# Mutating a nanobody against YtxJ

An arginine on a target loop brings positive charge to the edge of a largely helical, acid-rich site. The target is the bacillithiol system redox-active protein YtxJ from a Hydrogenedentes bacterium, and the binder is a nanobody. Every structure and binding effect described here is computed, and nothing is measured.

Target sequence: MKALTSLPELDDCLIASAEKPVLIFKHSTACPISSQAYHEVAKYIQNASESDPKVYLVKVIEARPVSNQIADELALQHKSPQLILVKDRSVLWSSSHYGINEQAIREAVTGRRHSQS

Starting nanobody: QVQLVESGGGLVQAGGSLRLSCAASGNIHPTKSYGWYRQTPGSQRELVATIRFYRYYGAGNTNYVDSVKGRFTISGDNAKNTVYLQMSSLKPEDTAVYYCNLNARIVGGRRRYNYWGQGTQVTVSS

Predicted complex (target, then binder):
Amino acid sequence: MKALTSLPELDDCLIASAEKPVLIFKHSTACPISSQAYHEVAKYIQNASESDPKVYLVKVIEARPVSNQIADELALQHKSPQLILVKDRSVLWSSSHYGINEQAIREAVTGRRHSQS
Amino acid sequence: QVQLVESGGGLVQAGGSLRLSCAASGNIHPTKSYGWYRQTPGSQRELVATIRFYRYYGAGNTNYVDSVKGRFTISGDNAKNTVYLQMSSLKPEDTAVYYCNLNARIVGGRRRYNYWGQGTQVTVSS
């Protein structure tokens, strides 16, 4: 998964969401709950196809401006860990803490693909 | 609701300068992007320059197409919802209709849109 470390990189990610949904994963490297969520996101990636949303990583402590801008840009209260499904710069789905698991991610990606048509 | 009005175009000799302005009206969220585009007859609109604004981080990156780097400068006043294009060392090849673009959402809205002005003609004579 690609890390977003700057506001321009975040901007490029959000622009790309116009063509195909993306997943933004807010992760804290110092938090056990966030480490578990990281593992679940990695399982999603391992089983994802080319047509599935790509995952972008935001390390919330190391990239604080990016983390803060996501909350402002998407009008979504910050949580960590937090996984956000974005299409055309709008939130389709989000989950946090233990709600971040491979099955929930797969259901959100599949359901949101159908609701887009 | 959101309207963009360009001004500052006109006729200028090669090597001259012009300053384009674009005023946006409406209840526009301060996190936004402006762009200047140009178009000649029979061609697609070409991106010229962009500038990003963030509510809490001020002005962000500017970007330019290679053909105008060092000659054109995009800037803006986010509080006035106004963006500028300072054009210097103008060449006949810069002759085009220049359009202002705004990518933004309305305050309280969740969806972003692209808004376009009507365009302003720039003509550079040799």

Numbering is sequential along each chain and follows no antibody scheme. The target's helices contribute acidic D11, D72 and E73, polar N68 and Q69, and nonpolar L7 and P65, while the loop arginine is R89. All mutations are in the binder, and each mutant is compared with the working design, the best so far.

## The acidic patch and its edges

Mutant 1 pairs T to K at position 31 in CDR1 with R to D at position 52 in CDR2, and predicted binding is much weaker. In the working design, T31 hydrogen-bonds to target D72, and R52 forms salt bridges with target D11 and E73. The mutant cannot be placed reliably. An aspartate between two acids probably repels both, though the lysine may share the blame.

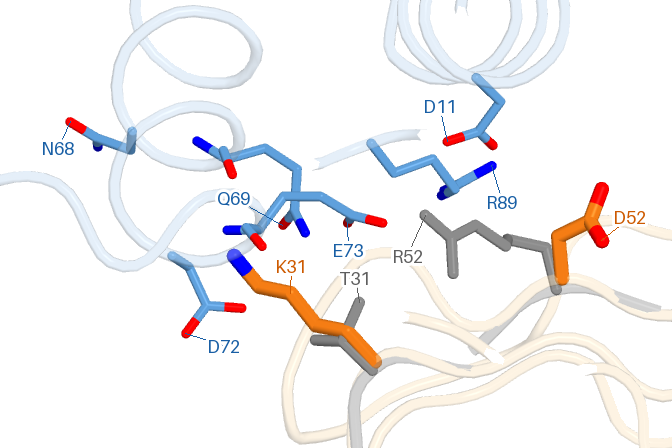
T to K at position 31 and R to D at position 52, laid onto the earlier pose near target D11, D72 and E73, with old side chains gray, new ones orange and target residues blue. Only one of the repeated predictions is pictured each time, with dashes for its possible hydrogen bonds; the text counts only contacts that most of the models share.

Mutant 2, Y to H at position 57 in CDR2, has much weaker predicted binding. The tyrosine rests against target L7 and P65 and hydrogen-bonds to N68. With histidine, no dependable pose emerges, which suggests that the smaller, more polar ring cannot do both jobs.

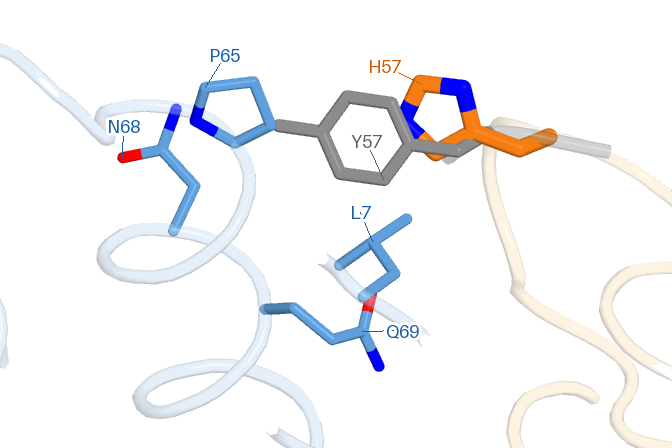
Y to H at position 57, with target L7, P65 and N68.

With R to Y at position 112 in CDR3, mutant 3 is predicted to bind more strongly. The arginine forms a salt bridge with target E73 but also lies against the like-charged R89. Tyrosine hydrogen-bonds to E73 and packs against both, so it plausibly keeps the useful contacts while removing repulsion. Y112 enters the working design.

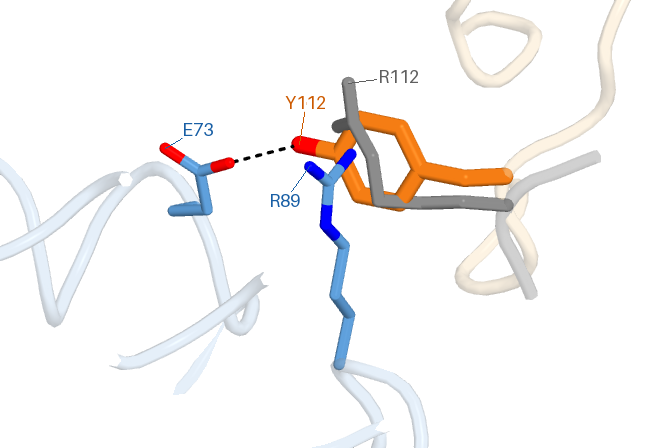
R to Y at position 112, with target E73 and R89.

Mutant 4 combines R to K at position 52, Y to V at position 56 and Y to W at position 57, and predicted binding weakens. K52 keeps both salt bridges. However, V56 loses the tyrosine's packing on target D72, and W57 retains L7 but gives up P65 and N68. Two CDR3 contacts with target E73 also disappear, so the cost cannot be assigned to one mutation.

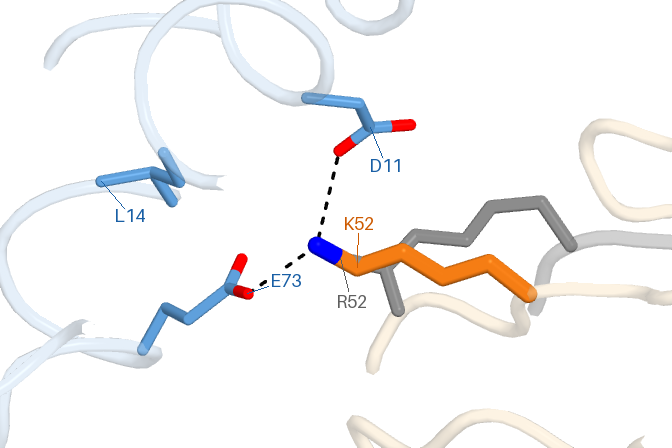
R to K at position 52, with target D11, L14 and E73.

Mutant 5 carries R to T at position 55 in CDR2 and Y to Q at position 112, giving far weaker predicted binding. Threonine offers target D72 only a hydrogen bond, where arginine gives packing and a salt bridge. Q112 still lies against target R89 but loses E73. The weakened grip on these two acids is the likely cause.

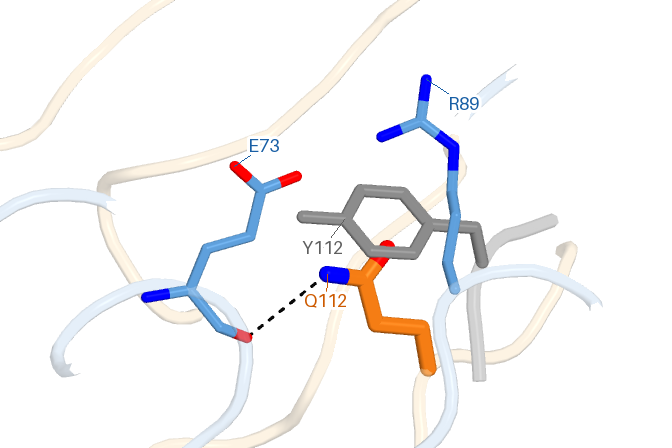
Y to Q at position 112, with target E73 and R89.

For mutant 6, with R to Q at position 52, N to A at position 103 in CDR3 and Y to D at position 112, predicted binding falls sharply. No trustworthy pose remains. Glutamine lacks the charge that pairs with target D11 and E73, alanine cannot make the asparagine's hydrogen bond to R89, and aspartate would bring negative charge near E73. Any of these could hurt.

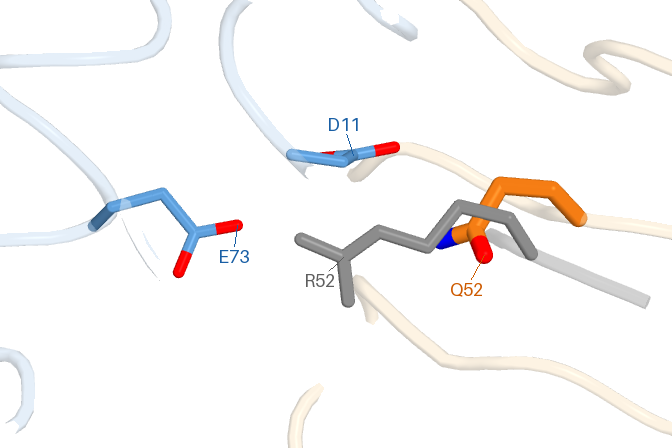
R to Q at position 52, with target D11 and E73.

Mutant 7 has R to H at position 52 and R to F at position 110 in CDR3, and its predicted binding is weaker. H52 packs against target D11 and hydrogen-bonds to E73, but both salt bridges are gone. F110 only grazes target A75 and S90, whereas arginine hydrogen-bonds to the L74 backbone. New hydrogen bonds from binder N61 and Y112 apparently do not compensate.

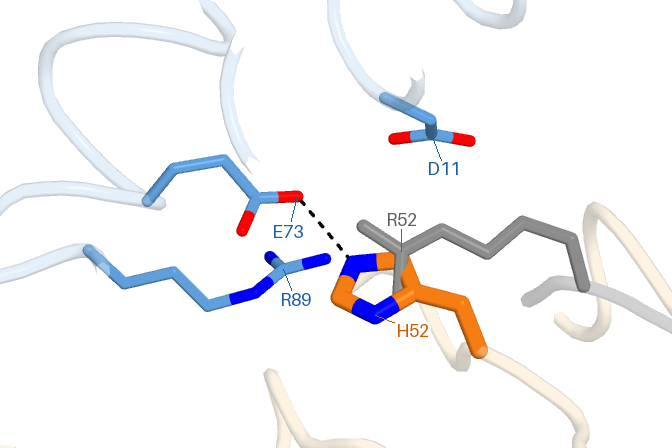
R to H at position 52, with target D11, E73 and R89.

## The helical face and the neighboring loops

Mutant 8 introduces Y to S at position 54 in CDR2, R to T at position 111 and Y to T at position 112, with much weaker predicted binding. Its placement is uncertain. Y54 normally covers target L7, D11 and Q69 and hydrogen-bonds to D11, while R111 has no stable contact. Replacing two tyrosines with short side chains probably removes too much contact surface.

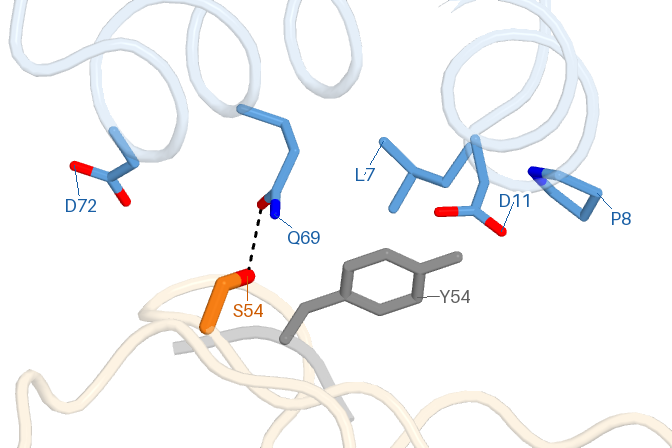
Y to S at position 54, with target L7, D11 and Q69.

In mutant 9, T to P at position 31, Y to F at position 57 and R to G at position 110 leave predicted binding far weaker. No credible complex results. The new side chains cannot supply the hydrogen bonds from T31 to target Q69 and D72, from Y57 to N68, or from R110 to the L74 backbone. Proline and glycine may also alter the loops.

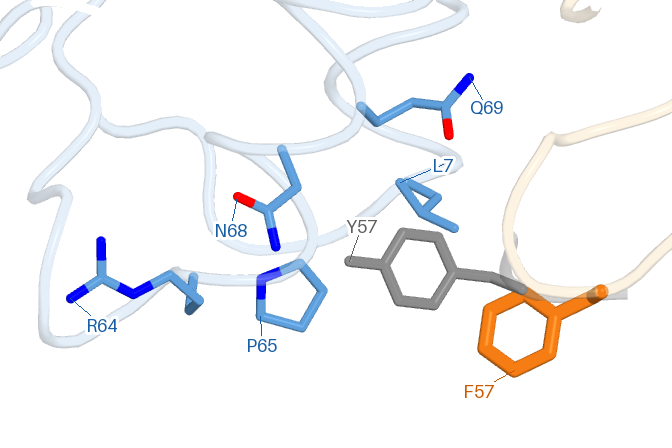
Y to F at position 57, with target L7, P65 and N68.

Mutant 10 joins N to D at position 103 with R to P at position 110, and predicted binding is stronger. The hydrogen bond from position 103 to target R89 becomes a salt bridge, a natural fit for this positive edge of the site. P110 gives up the bond to target L74 and just brushes S90, and binder R55 loses its packing on D72. The charge pair is an appealing explanation, but proline might also help by stiffening CDR3. Both mutations carry forward.

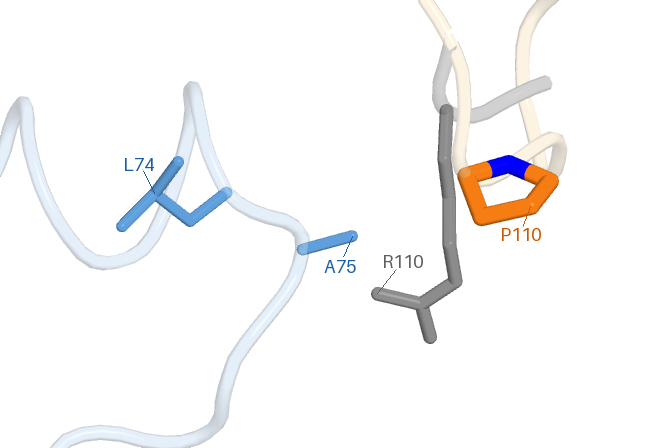
R to P at position 110, with target L74 and A75.

Mutant 11 makes R to L at position 52, Y to F at position 57 and R to L at position 105 in CDR3, and predicted binding drops steeply. The pose is unresolved. These nonpolar side chains cannot reproduce R52's salt bridges, Y57's bond to target N68, or R105's bonds to the backbone of target D72 and E73. They probably leave polar groups without partners.

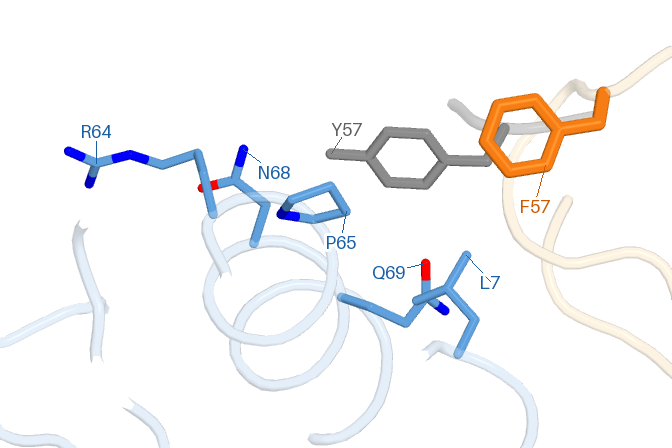
Y to F at position 57, laid onto the earlier pose near target L7, P65 and N68.

## CDR2 along the helices

Y to P at position 57 gives mutant 12 weaker predicted binding. Proline keeps none of the tyrosine's contacts with target L7, P65 and N68, the likely reason for the decline. Meanwhile, binder H29 gains packing and a hydrogen bond at target D72, and T31 loses its bond there.

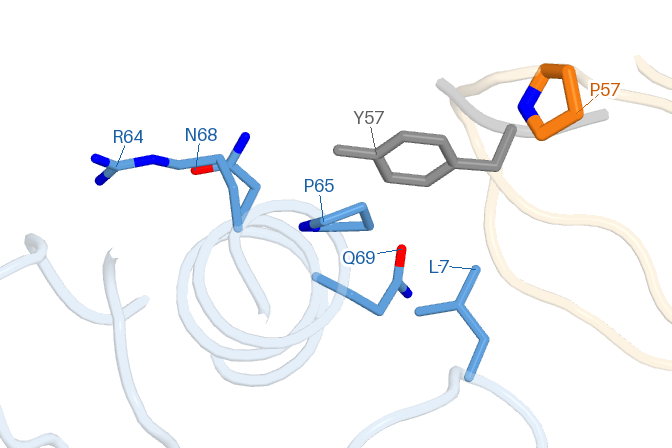
Y to P at position 57, with target L7, P65 and N68.

Mutant 13, Y to S at position 57, is predicted to bind much more weakly. Serine makes no lasting target contact, suggesting that a hydroxyl is of little use without the ring's reach and surface. The contacts do not explain why it fares worse than proline.

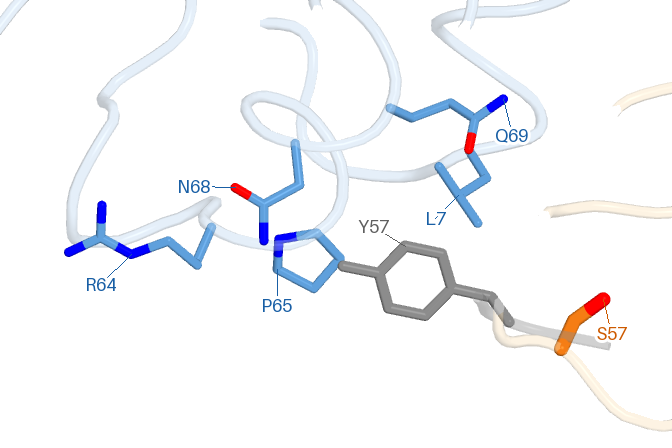
Y to S at position 57, with target L7, P65 and N68.

Mutant 14 couples Y to F at position 54 with Y to P at position 112, and predicted binding is far weaker. No convincing pose is found. Phenylalanine lacks the hydroxyl for target D11, and proline lacks the ring and hydroxyl that engage E73 and R89. The two effects cannot be separated.

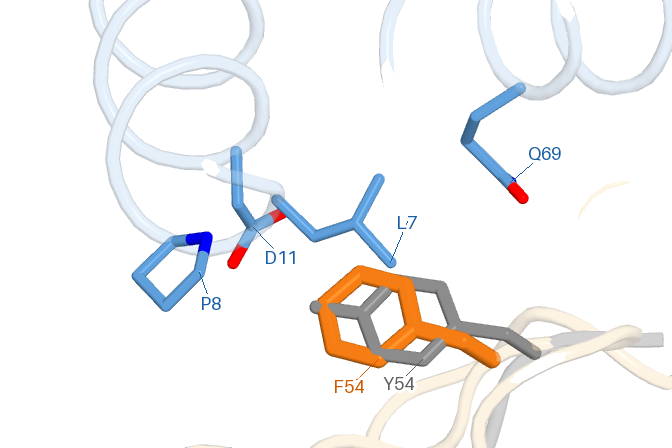
Y to F at position 54, with target L7, D11 and Q69.

Y to S at position 54 and Y to A at position 56 make predicted binding much weaker in mutant 15. The binder again has no reliable placement. Y56 only skims target D72 in the working design, so losing Y54's broad contact with L7, D11 and Q69 is the likelier cause.

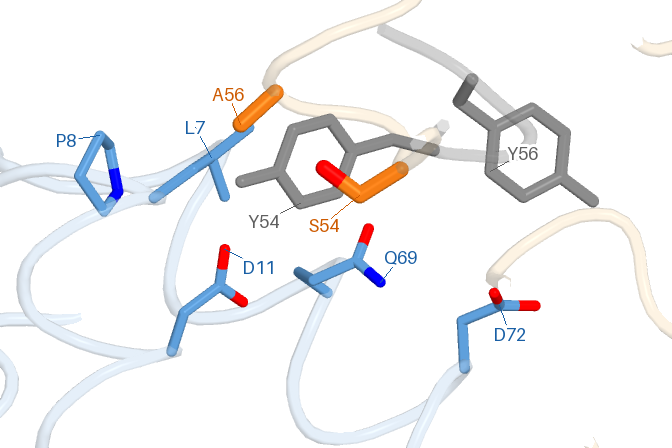
Y to S at position 54 and Y to A at position 56, laid onto the earlier pose near target L7, D11, Q69 and D72.

## Around target D72 and E73

Mutant 16 brings together R to K at position 52, Y to H at position 57 and R to G at position 105, for much weaker predicted binding. Its pose is too uncertain to interpret. Lysine could keep the salt bridges, while glycine cannot reach the target backbone as R105 does. H57, which is very costly alone in mutant 2, may be explanation enough.

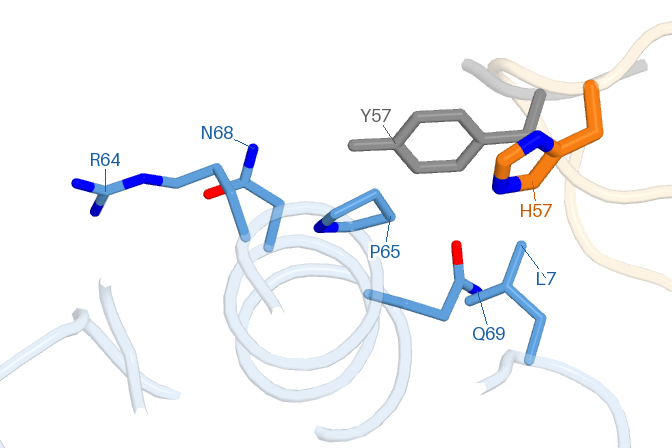
Y to H at position 57, laid onto the earlier pose near target L7, P65 and N68.

With R to S at position 105, mutant 17 shows essentially unchanged predicted binding. Serine loses the hydrogen bonds to the backbone of target D72 and E73. Binder T31 also loses its bond to D72, while R55 regains packing there. R105's bonds therefore seem dispensable, and the working design stays as it is.

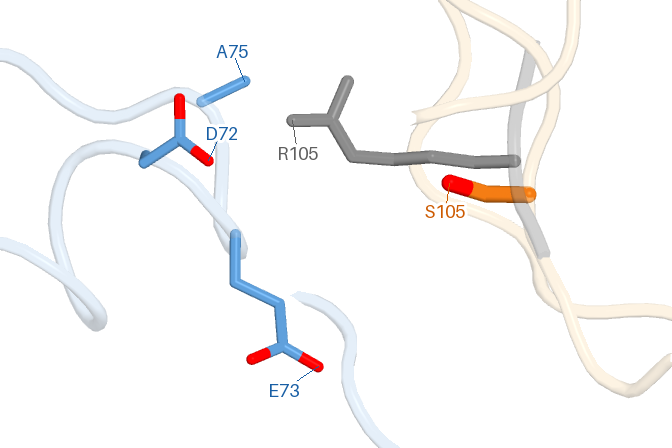
R to S at position 105, with target D72, E73 and A75.

Mutant 18 combines P to R at position 30 in CDR1, Y to I at position 56 and R to Q at position 105, and predicted binding strengthens. R30 hydrogen-bonds to the backbone of target D72, where proline has no stable contact. I56 packs against target N68 and D72, improving on the tyrosine's glancing touch, and Q105 keeps a bond to the E73 backbone. Binder Y57 gains a bond to the P65 backbone, while T31 loses its bond to D72. Fuller coverage of this helix may explain the gain, but no single mutation can be credited. All three are kept.

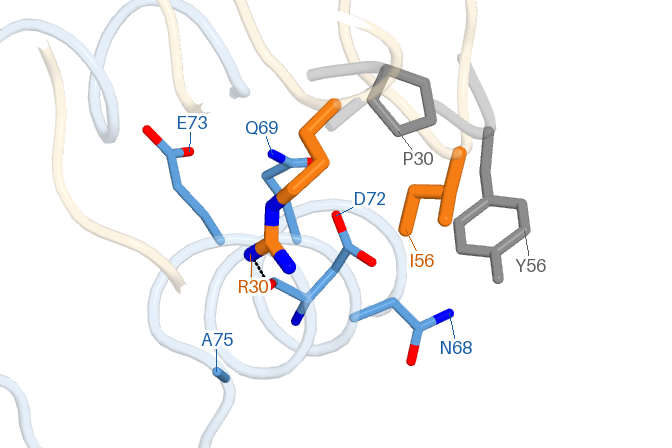
Y to I at position 56 and P to R at position 30, with target N68, D72 and E73.

## What the target wants

Mutant 18 is the best design overall, with a confidently modelled interface and much stronger predicted binding than the start. It carries R30, I56, D103, Q105, P110 and Y112.

Final nanobody: QVQLVESGGGLVQAGGSLRLSCAASGNIHRTKSYGWYRQTPGSQRELVATIRFYRIYGAGNTNYVDSVKGRFTISGDNAKNTVYLQMSSLKPEDTAVYYCNLDAQIVGGPRYYNYWGQGTQVTVSS

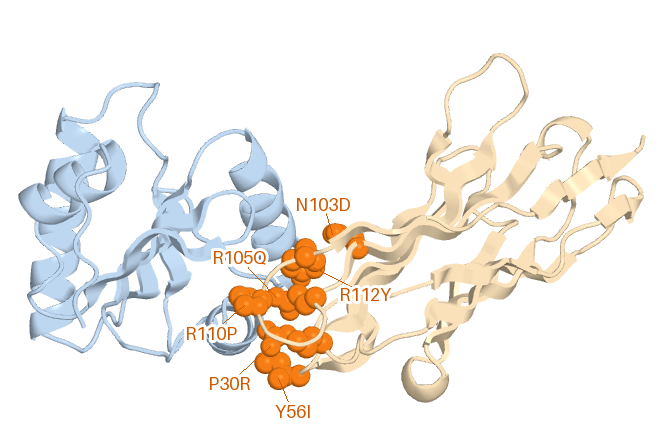
The final complex, with the target pale blue, the binder pale orange and side chains that differ from the start as orange spheres.

The predictions favor matching charge locally: binder R52 between target D11 and E73, R55 at D72, and D103 opposite R89. Where E73 and R89 lie together, they favor a neutral tyrosine at binder position 112 over arginine.

They also favor tyrosines at binder positions 54 and 57, whose rings cover target L7 and its neighbors while hydrogen bonds reach D11 and N68. The evidence is most direct at position 57, where three single replacements each weaken predicted binding.

The surrounding positions appear more adaptable. The best model uses hydrogen-bond donors at binder positions 30, 31 and 105, with nonpolar I56 against target N68 and D72 and P110 against L74 and A75. The predictions argue against shrinking the three key tyrosines, removing their hydroxyls, or losing the positive charge at positions 52 and 55, although much of that evidence comes from combined mutations.